The starting design is a nanobody that sits against a helical face of its target, a PH domain-containing protein from Kaistia.

Target: MDVLELLGALHNALQAGASVDDTESWMQAFGAIRREIEADPKSDKYDIETLDVLAGKLATLIAELEAGRPEPDFKPARTWVAALGAAVHRRRS

Starting nanobody: QVQLQESGGGLVQAGGSLRLSCAASAALSNFFSIGWYRQAPGKERAAAAAAYLGLLNYAADSVKGRFTISRDNAKNTVYLQMNSLKPEDTAVYYCAARLRGSGGYFYWGQGTQVTVSS

Computed backbone of the complex, before any changes:
Amino acid sequence: MDVLELLGALHNALQAGASVDDTESWMQAFGAIRREIEADPKSDKYDIETLDVLAGKLATLIAELEAGRPEPDFKPARTWVAALGAAVHRRRS
Amino acid sequence: QVQLQESGGGLVQAGGSLRLSCAASAALSNFFSIGWYRQAPGKERAAAAAAYLGLLNYAADSVKGRFTISRDNAKNTVYLQMNSLKPEDTAVYYCAARLRGSGGYFYWGQGTQVTVSS
């Protein structure tokens, strides 16, 4: 599975209107993305640090959804998915 | 049906520590999430800390660095280590869990009181 395709799919899924029911698919995608990046010998320190920041933002979003917050903030997680996608794309070009 | 039973609550002076336990009636691998929520008098119940499938851990900003979630899979138990306690941490603490594959379905414990005196 191509990691850029996984990142694109996760980015699209992290939108207003998503619910707690969607969170398991997000975690499956994040787990696959982490596995691919950690297994890739071209991954660097920035990639790993960005994964860790994304993990924190994703956990916060999931917790907001679980708590029933009426307007969860998707922007931090979306931003860091995009940042990781850009980093992966630059390494390949 | 999943049962969750909390223990370890009590009265403690500010600056002190407590460890809460949540014993589950099922293996922890069955849960998408398991963690602690707290409700102070006059406030809405809010998440304090949670673990997600062993991949992510969450702690609310107000408790980061002071509260740590951990687990013992052999005992089907999740812990909340609470350090540097403040009077603002006074609340009923509930263990709550979502089963994998059940969507947003939550199981709740009955709660344990934590009181932090100044």

Residues are numbered sequentially along each chain, not by an antibody scheme. The binder's Phe32 in CDR1 and Leu55 and Leu56 in CDR2 gather around target Met27, while its Tyr58 lies across target Ala59, Thr60 and Ala63. Binder Ser33, Tyr37, Tyr52 and Arg98 make polar contacts with target Glu66. All structures and binding effects here are predicted from modelled interfaces, not measured. Every mutation is in the binder and is compared with the current lead, initially this design.

Q: After the S33R/N57H mutations, does predicted binding go down?

A: No, it stays about level. Binder Ser33 hydrogen-bonds to target Glu66, and Arg33 forms a salt bridge there instead. Binder Arg98 already pairs with that carboxylate, so another positive charge may add little. Position 57 only grazes target Ala59 either way. The lead is unchanged.

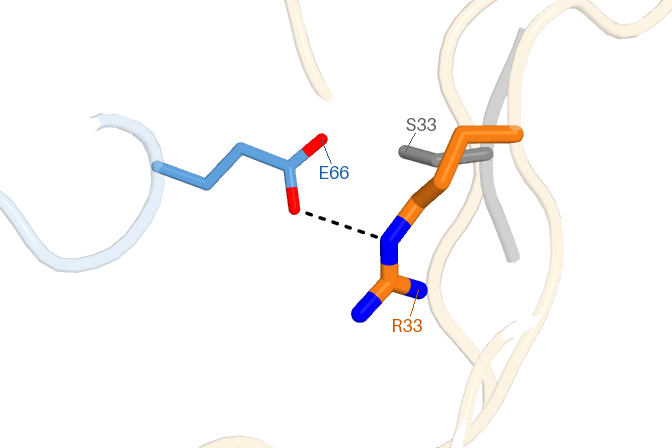
S33R beside target Glu66, with the old side chain gray, the new one orange and target residues blue, as in all the close-ups. In every panel, a dashed line is a polar contact in that particular model; the text follows the consensus of the predictions, so the two can differ.

Q: Would ordering R100Y/F106R give a better binder than the current lead?

A: No, a far worse one is predicted, with no reliable pose. In the lead, binder Arg100 brushes target Glu24 and binder Phe106 rests on target Glu66. Moving a positive charge between these CDR3 sites may disturb the loop, but neither mutation can be singled out.

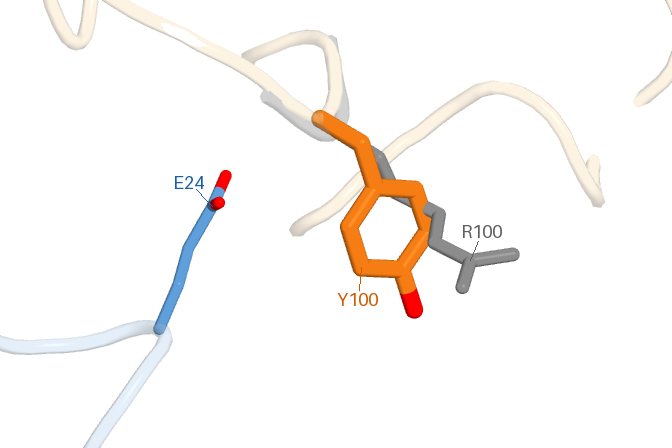
R100Y near target Glu24, overlaid on the earlier design's pose.

Q: Is F31I worth making?

A: Not for binding; little change is expected. Neither Phe31 nor Ile31 keeps a steady contact with the target, so this hydrophobic exchange has little to gain or lose. It is not kept.

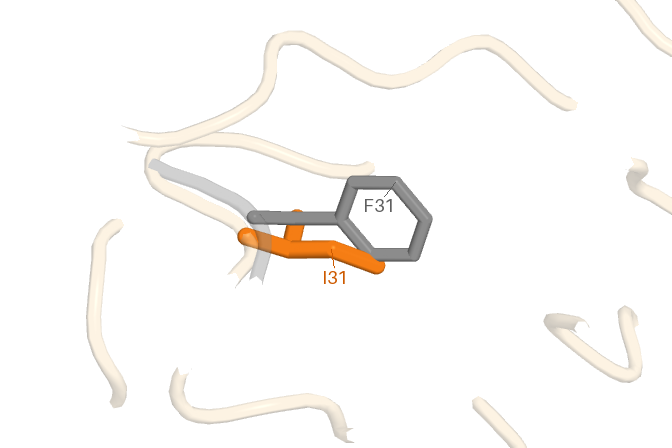
F31I, with no target residue close enough to draw.

Q: Does F106I lower predicted binding?

A: No, it stays about the same. Binder Ile106 leans on target Glu66 as Phe106 does, suggesting that this contact needs no aromatic ring. The starting design remains the lead.

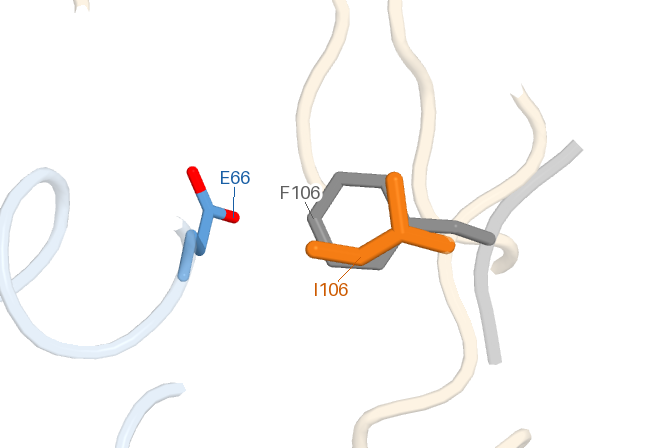
F106I beside target Glu66.

Q: Would L56T make a better binder?

A: Yes, a better one is predicted, and it becomes the lead. Binder Leu56 touches target Met27, Phe30, Ala55, Leu58 and Ala59, whereas Thr56 keeps only Ala55. Its neighbors make up the difference: binder Leu55 reaches target Phe30, binder Tyr52 meets target Ala63, and the binder's Gly54 backbone hydrogen-bonds to target Arg34. The smaller, polar side chain seems to let CDR2 resettle, with Leu55 taking over the hydrophobic patch.

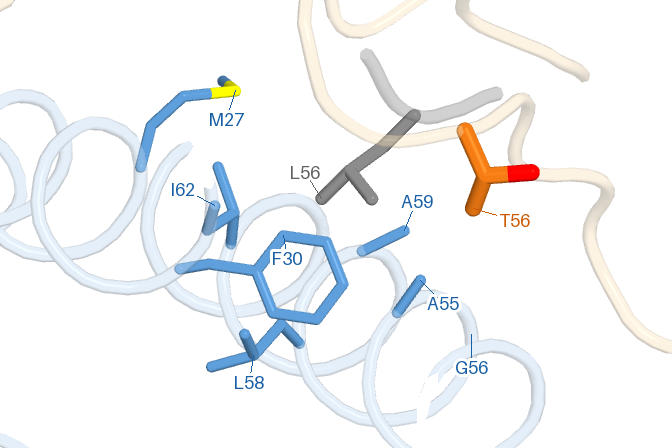
L56T among target Met27, Phe30, Ala55, Leu58 and Ala59.

Q: Is Y52F worthwhile?

A: Probably not; binding is predicted to fall sharply. Binder Phe52 still lies against target Ala59, Ile62, Ala63 and Glu66, but loses the hydrogen bonds that Tyr52 makes to Glu66 and the Ala63 backbone. Only a hydroxyl is removed, which points to those bonds as a major support.

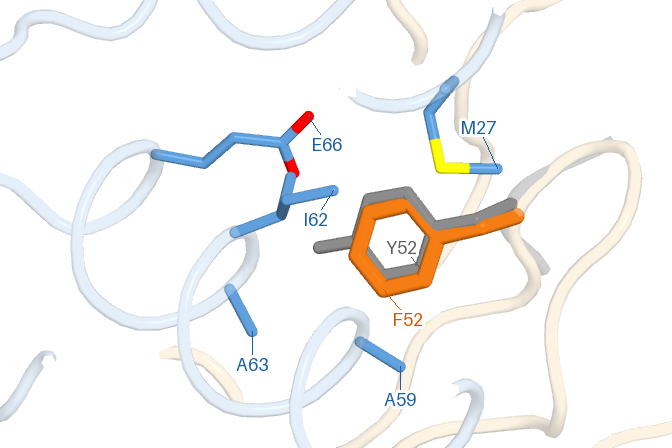
Y52F near target Ala59, Ile62, Ala63 and Glu66.

Q: After Y52W/G104M, does predicted binding go down?

A: Yes, steeply, and the model cannot place the binder with confidence. Tryptophan is bulkier than binder Tyr52 and lacks its hydroxyl. Methionine may restrict the backbone at binder Gly104, which hydrogen-bonds to target Asp21 in the lead. Either mutation could be responsible.

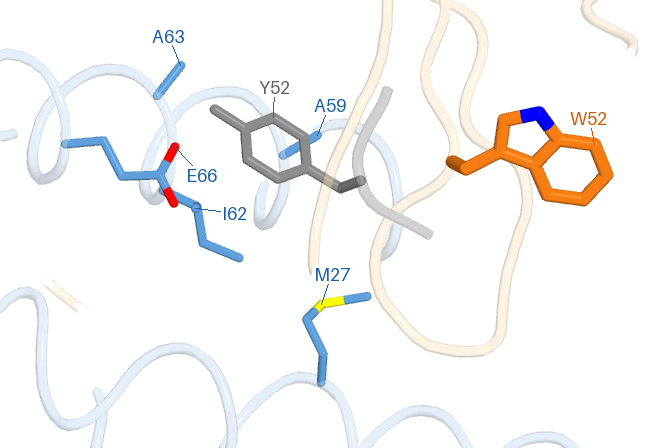
Y52W near target Ile62, Ala63 and Glu66.

Q: Would ordering Y52H improve on the current lead?

A: No, a worse binder is predicted. Binder His52 keeps a hydrogen bond to target Glu66 and packs against Ile62 and Ala63, but loses Ala59 and the Ala63 backbone bond. Binder Tyr37 gains target Ala67, while binder Thr56 leaves target Ala55. The retained polar link may explain why histidine costs less than phenylalanine.

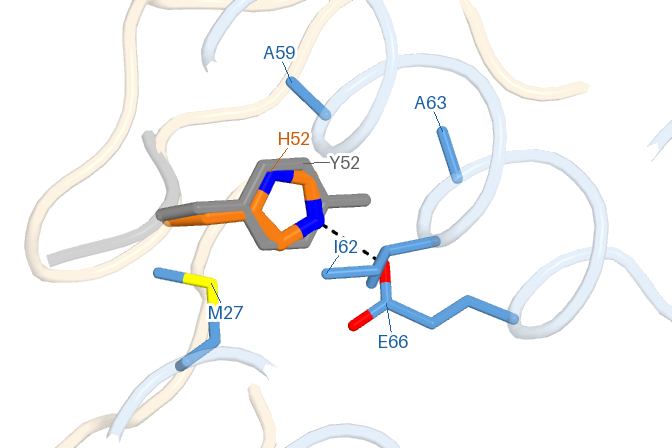
Y52H near target Ile62, Ala63 and Glu66.

Q: Is there a case for L55H?

A: Probably not; weaker binding is expected. Binder Leu55 covers target Met27, Phe30, Ala55, Leu58 and Ala59, but His55 holds only Met27. Although binder Tyr37 gains a bond to target Glu66, binder Phe32, Tyr52 and Gly54 each lose a contact. A polar ring appears ill suited to this greasy patch.

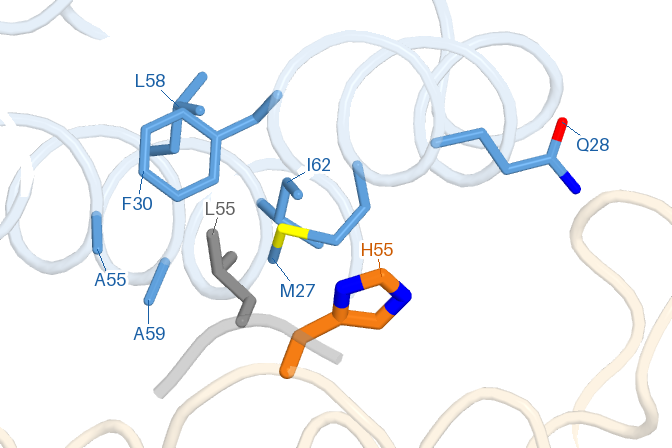
L55H beside target Met27, Phe30, Ala55, Leu58 and Ala59.

Q: Does G54R/F106L reduce predicted binding?

A: No, it goes up instead, and both mutations join L56T in the lead. The binder's Gly54 backbone bond to target Arg34 gives way to Arg54 lying on target Met27, a contact that arginine's long hydrocarbon stem can supply. Binder Leu106 only skims target Glu66, where Phe106 packs. Binder Tyr37 gains target Ala67, and binder Gly104 loses its bond to target Asp21. Neither mutation is tested alone, so the gain belongs to the pair.

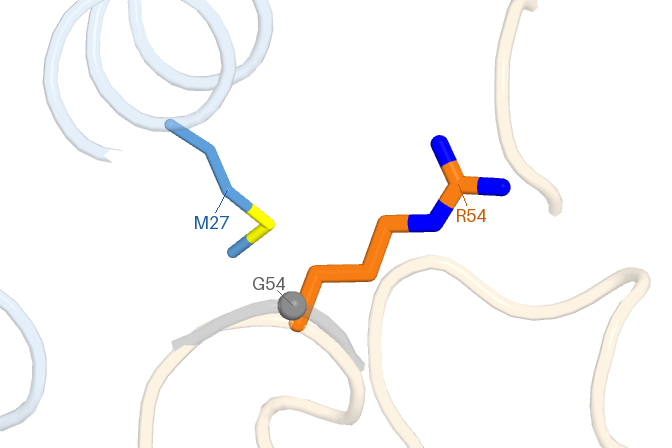
G54R beside target Met27.

Q: Would N57M/G103I give a better binder?

A: No, a much worse one is predicted, without a dependable pose. Binder Asn57 has no steady target contact and binder Gly103 only brushes target Asp21, so lost contacts do not explain this. Isoleucine might hinder a bend that glycine allows, but its effect cannot be separated from methionine's.

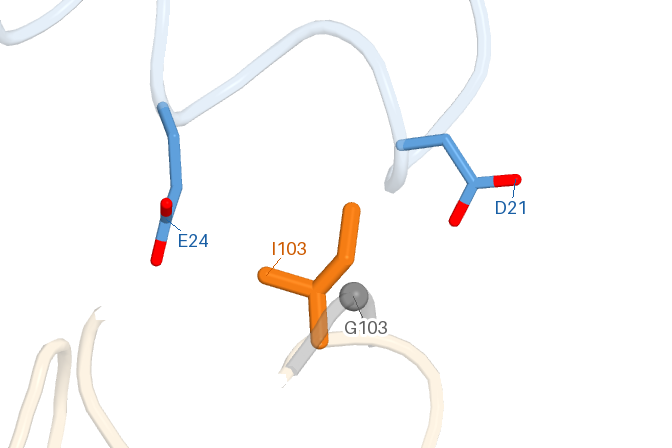
G103I near target Asp21 and Glu24, overlaid on the earlier design's pose.

Q: Is T56Q/Y58H worth making?

A: Probably not; a large drop is predicted, and the binder's placement becomes uncertain. In the lead, binder Thr56 touches target Ala55, and binder Tyr58 spans target Ala59, Thr60 and Ala63. A longer side chain at 56 could crowd CDR2, and a smaller ring at 58 could cover less of the helix.

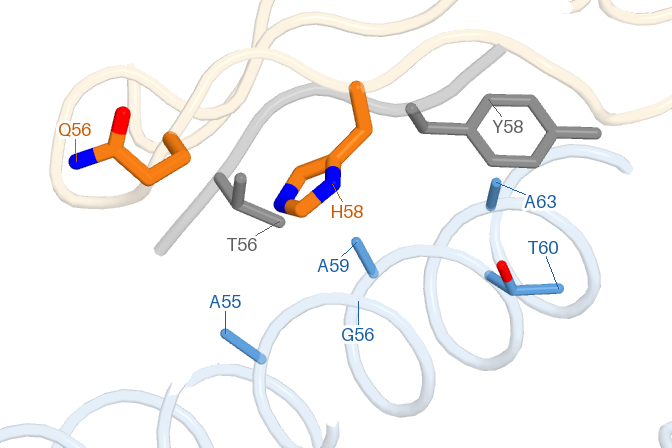
T56Q/Y58H near target Ala55, Ala59, Thr60 and Ala63, overlaid on the earlier design's pose.

Q: After T56V/G104N, does predicted binding go down?

A: Yes, it does, despite new contacts. Binder Val56 adds target Met27 and Phe30 to threonine's Ala55. Binder Asn104 packs against target Val20 and bonds to the Glu66 backbone, where glycine only grazes Val20 and Asp21. Binder Leu53 and Leu55 also gain contacts, but binder Tyr37, Tyr52 and Arg54 lose target Ala67, Ala63 and Met27, respectively. The pair seems to shift the binder into a poorer seat.

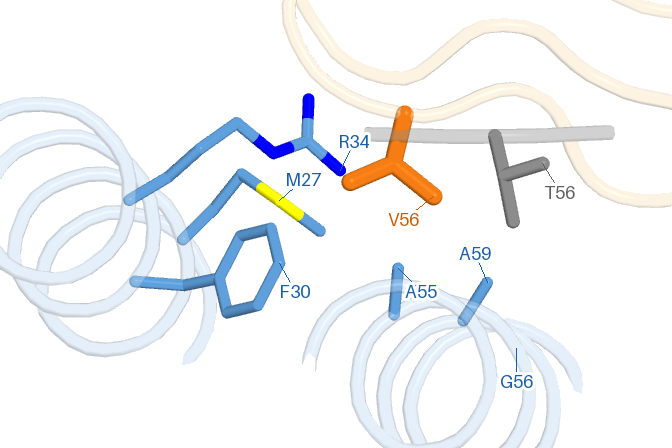
T56V near target Met27, Phe30 and Ala55.

Q: Would ordering L55V beat the current lead?

A: No, a far worse binder is expected. Binder Val55 keeps target Met27 and Phe30 and adds Gly31 and a backbone bond to Arg34, but gives up leucine's contacts with Ala55, Leu58 and Ala59. Binder Tyr52 also loses its hold on target Ala63. Valine is hydrophobic but apparently too short to span the patch.

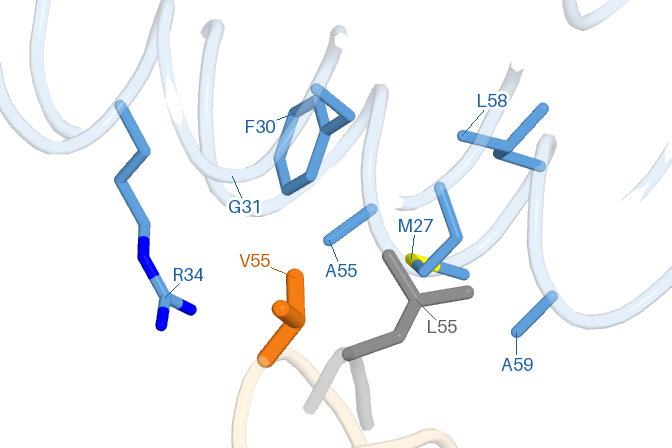
L55V among target Met27, Phe30, Gly31 and Arg34.

Q: Does F32R pay off?

A: Probably not; binding is predicted to fall a long way. Binder Phe32 sits against target Thr23, Glu24, Met27 and Ile62. Arg32 turns to salt bridges with target Asp21 and Glu24 and a bond to the Val20 backbone, while binder Tyr52 loses target Glu66. Exposed charge pairs compete with water, and these seem a poor trade for the ring's packing and that tyrosine link.

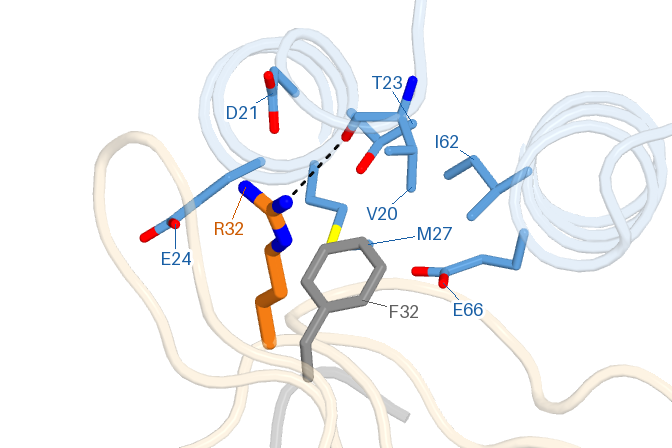
F32R near target Asp21, Glu24, Met27 and Ile62.

Q: Does Y52N lower predicted binding?

A: Yes, greatly, and no trustworthy pose emerges. Binder Tyr52 here touches target Met27, Ala59, Ile62, Ala63 and Glu66, hydrogen-bonding to the last two. Asparagine can form hydrogen bonds too, but probably lacks the reach and surface to stand in.

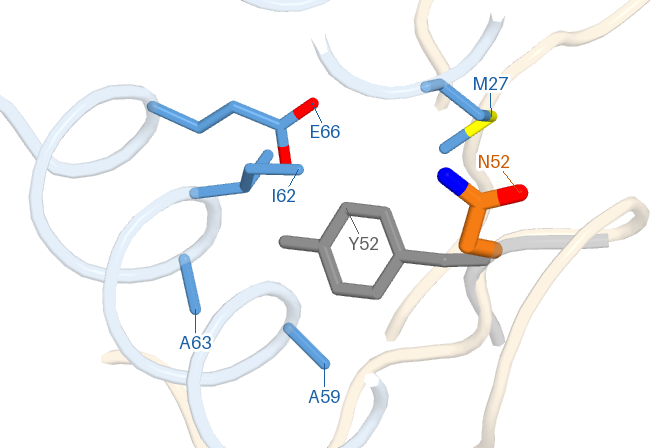
Y52N near target Ile62, Ala63 and Glu66, overlaid on the earlier design's pose.

Q: Would Y58N make a better binder?

A: No, a much worse one is predicted, and the model settles on no clear pose. Binder Tyr58 covers target Ala59, Thr60 and Ala63. Those small residues offer a flat surface that likely suits a broad ring better than a short amide.

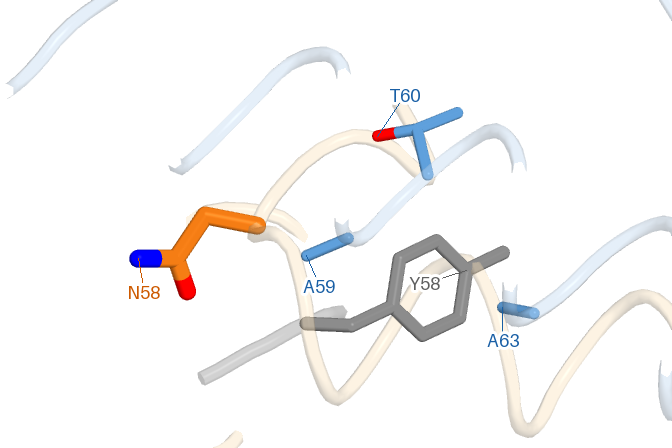
Y58N near target Ala59, Thr60 and Ala63, overlaid on the earlier design's pose.

Q: Is L53P worthwhile?

A: Probably, yes. A gain in binding is predicted, and this design takes the lead. Neither binder Leu53 nor Pro53 steadily touches the target, so contacts do not explain the result. Proline restricts the backbone and may hold CDR2 in a useful shape.

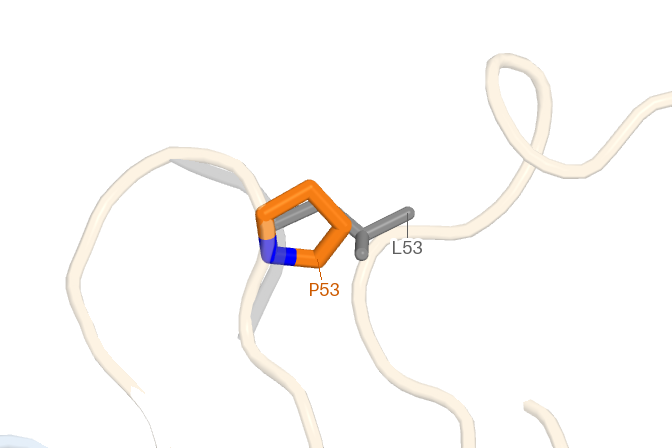
L53P, with no target residue near enough to draw.

Q: After R98L, does predicted binding go down?

A: Yes, sharply, with no convincing pose left. Binder Arg98 forms a salt bridge with target Glu66 and hydrogen-bonds to target Thr23 and the Val20 backbone, linking two parts of the site. Leucine's side chain can make none of these bonds, which likely explains the loss.

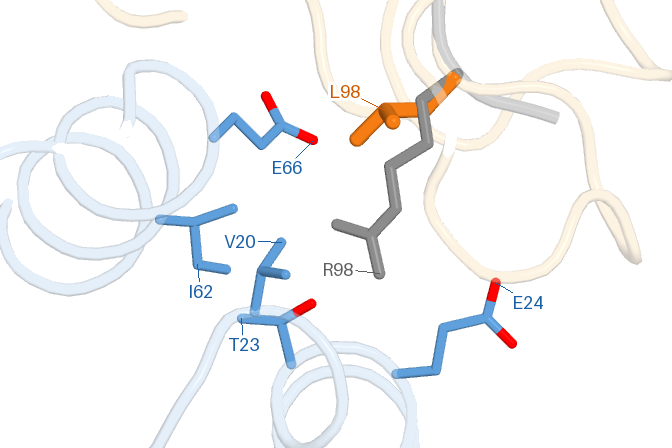
R98L near target Val20, Thr23 and Glu66, overlaid on the earlier design's pose.

The best design overall carries L53P/G54R/L56T/F106L. It has a confidently modelled interface and is predicted to bind far better than the starting nanobody.

Final design: QVQLQESGGGLVQAGGSLRLSCAASAALSNFFSIGWYRQAPGKERAAAAAAYPRLTNYAADSVKGRFTISRDNAKNTVYLQMNSLKPEDTAVYYCAARLRGSGGYLYWGQGTQVTVSS

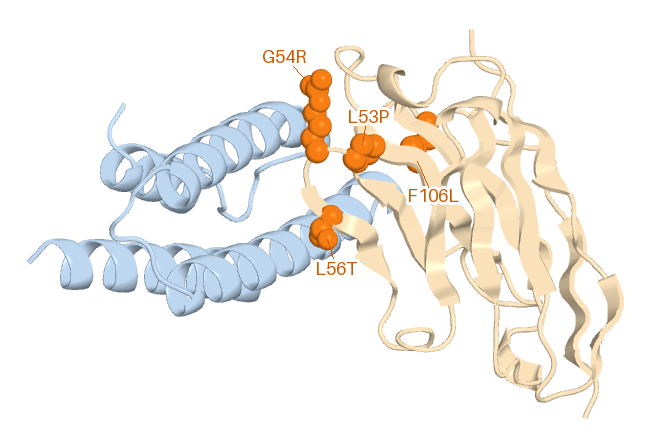
The final complex, with the target pale blue, the binder pale orange and side chains that differ from the start as orange spheres.

Against this target, the predictions favor hydrophobic cover around Met27 and polar anchors at Glu66. For the cover, they prefer the binder's aromatic Phe32 against target Met27 and Ile62, and its Leu55, nonpolar and long enough to reach from target Phe30 to Ala59. The broad ring of binder Tyr58 suits the adjoining helix. For the anchors, they favor binder Tyr52, with both ring and hydroxyl, and the long, charged Arg98. Around this core, they prefer a small threonine at binder position 56, proline at 53, and Arg54 together with Leu106.

The predictions argue against replacing Tyr52, shortening the side chain at 55 or 58, making 55 polar, trading Phe32 for salt bridges, or removing the charged group of Arg98. Replacing binder Gly103 or Gly104 also calls for caution, though each is changed only alongside another mutation. Extra contacts appear to be of little use when they come at the expense of the core.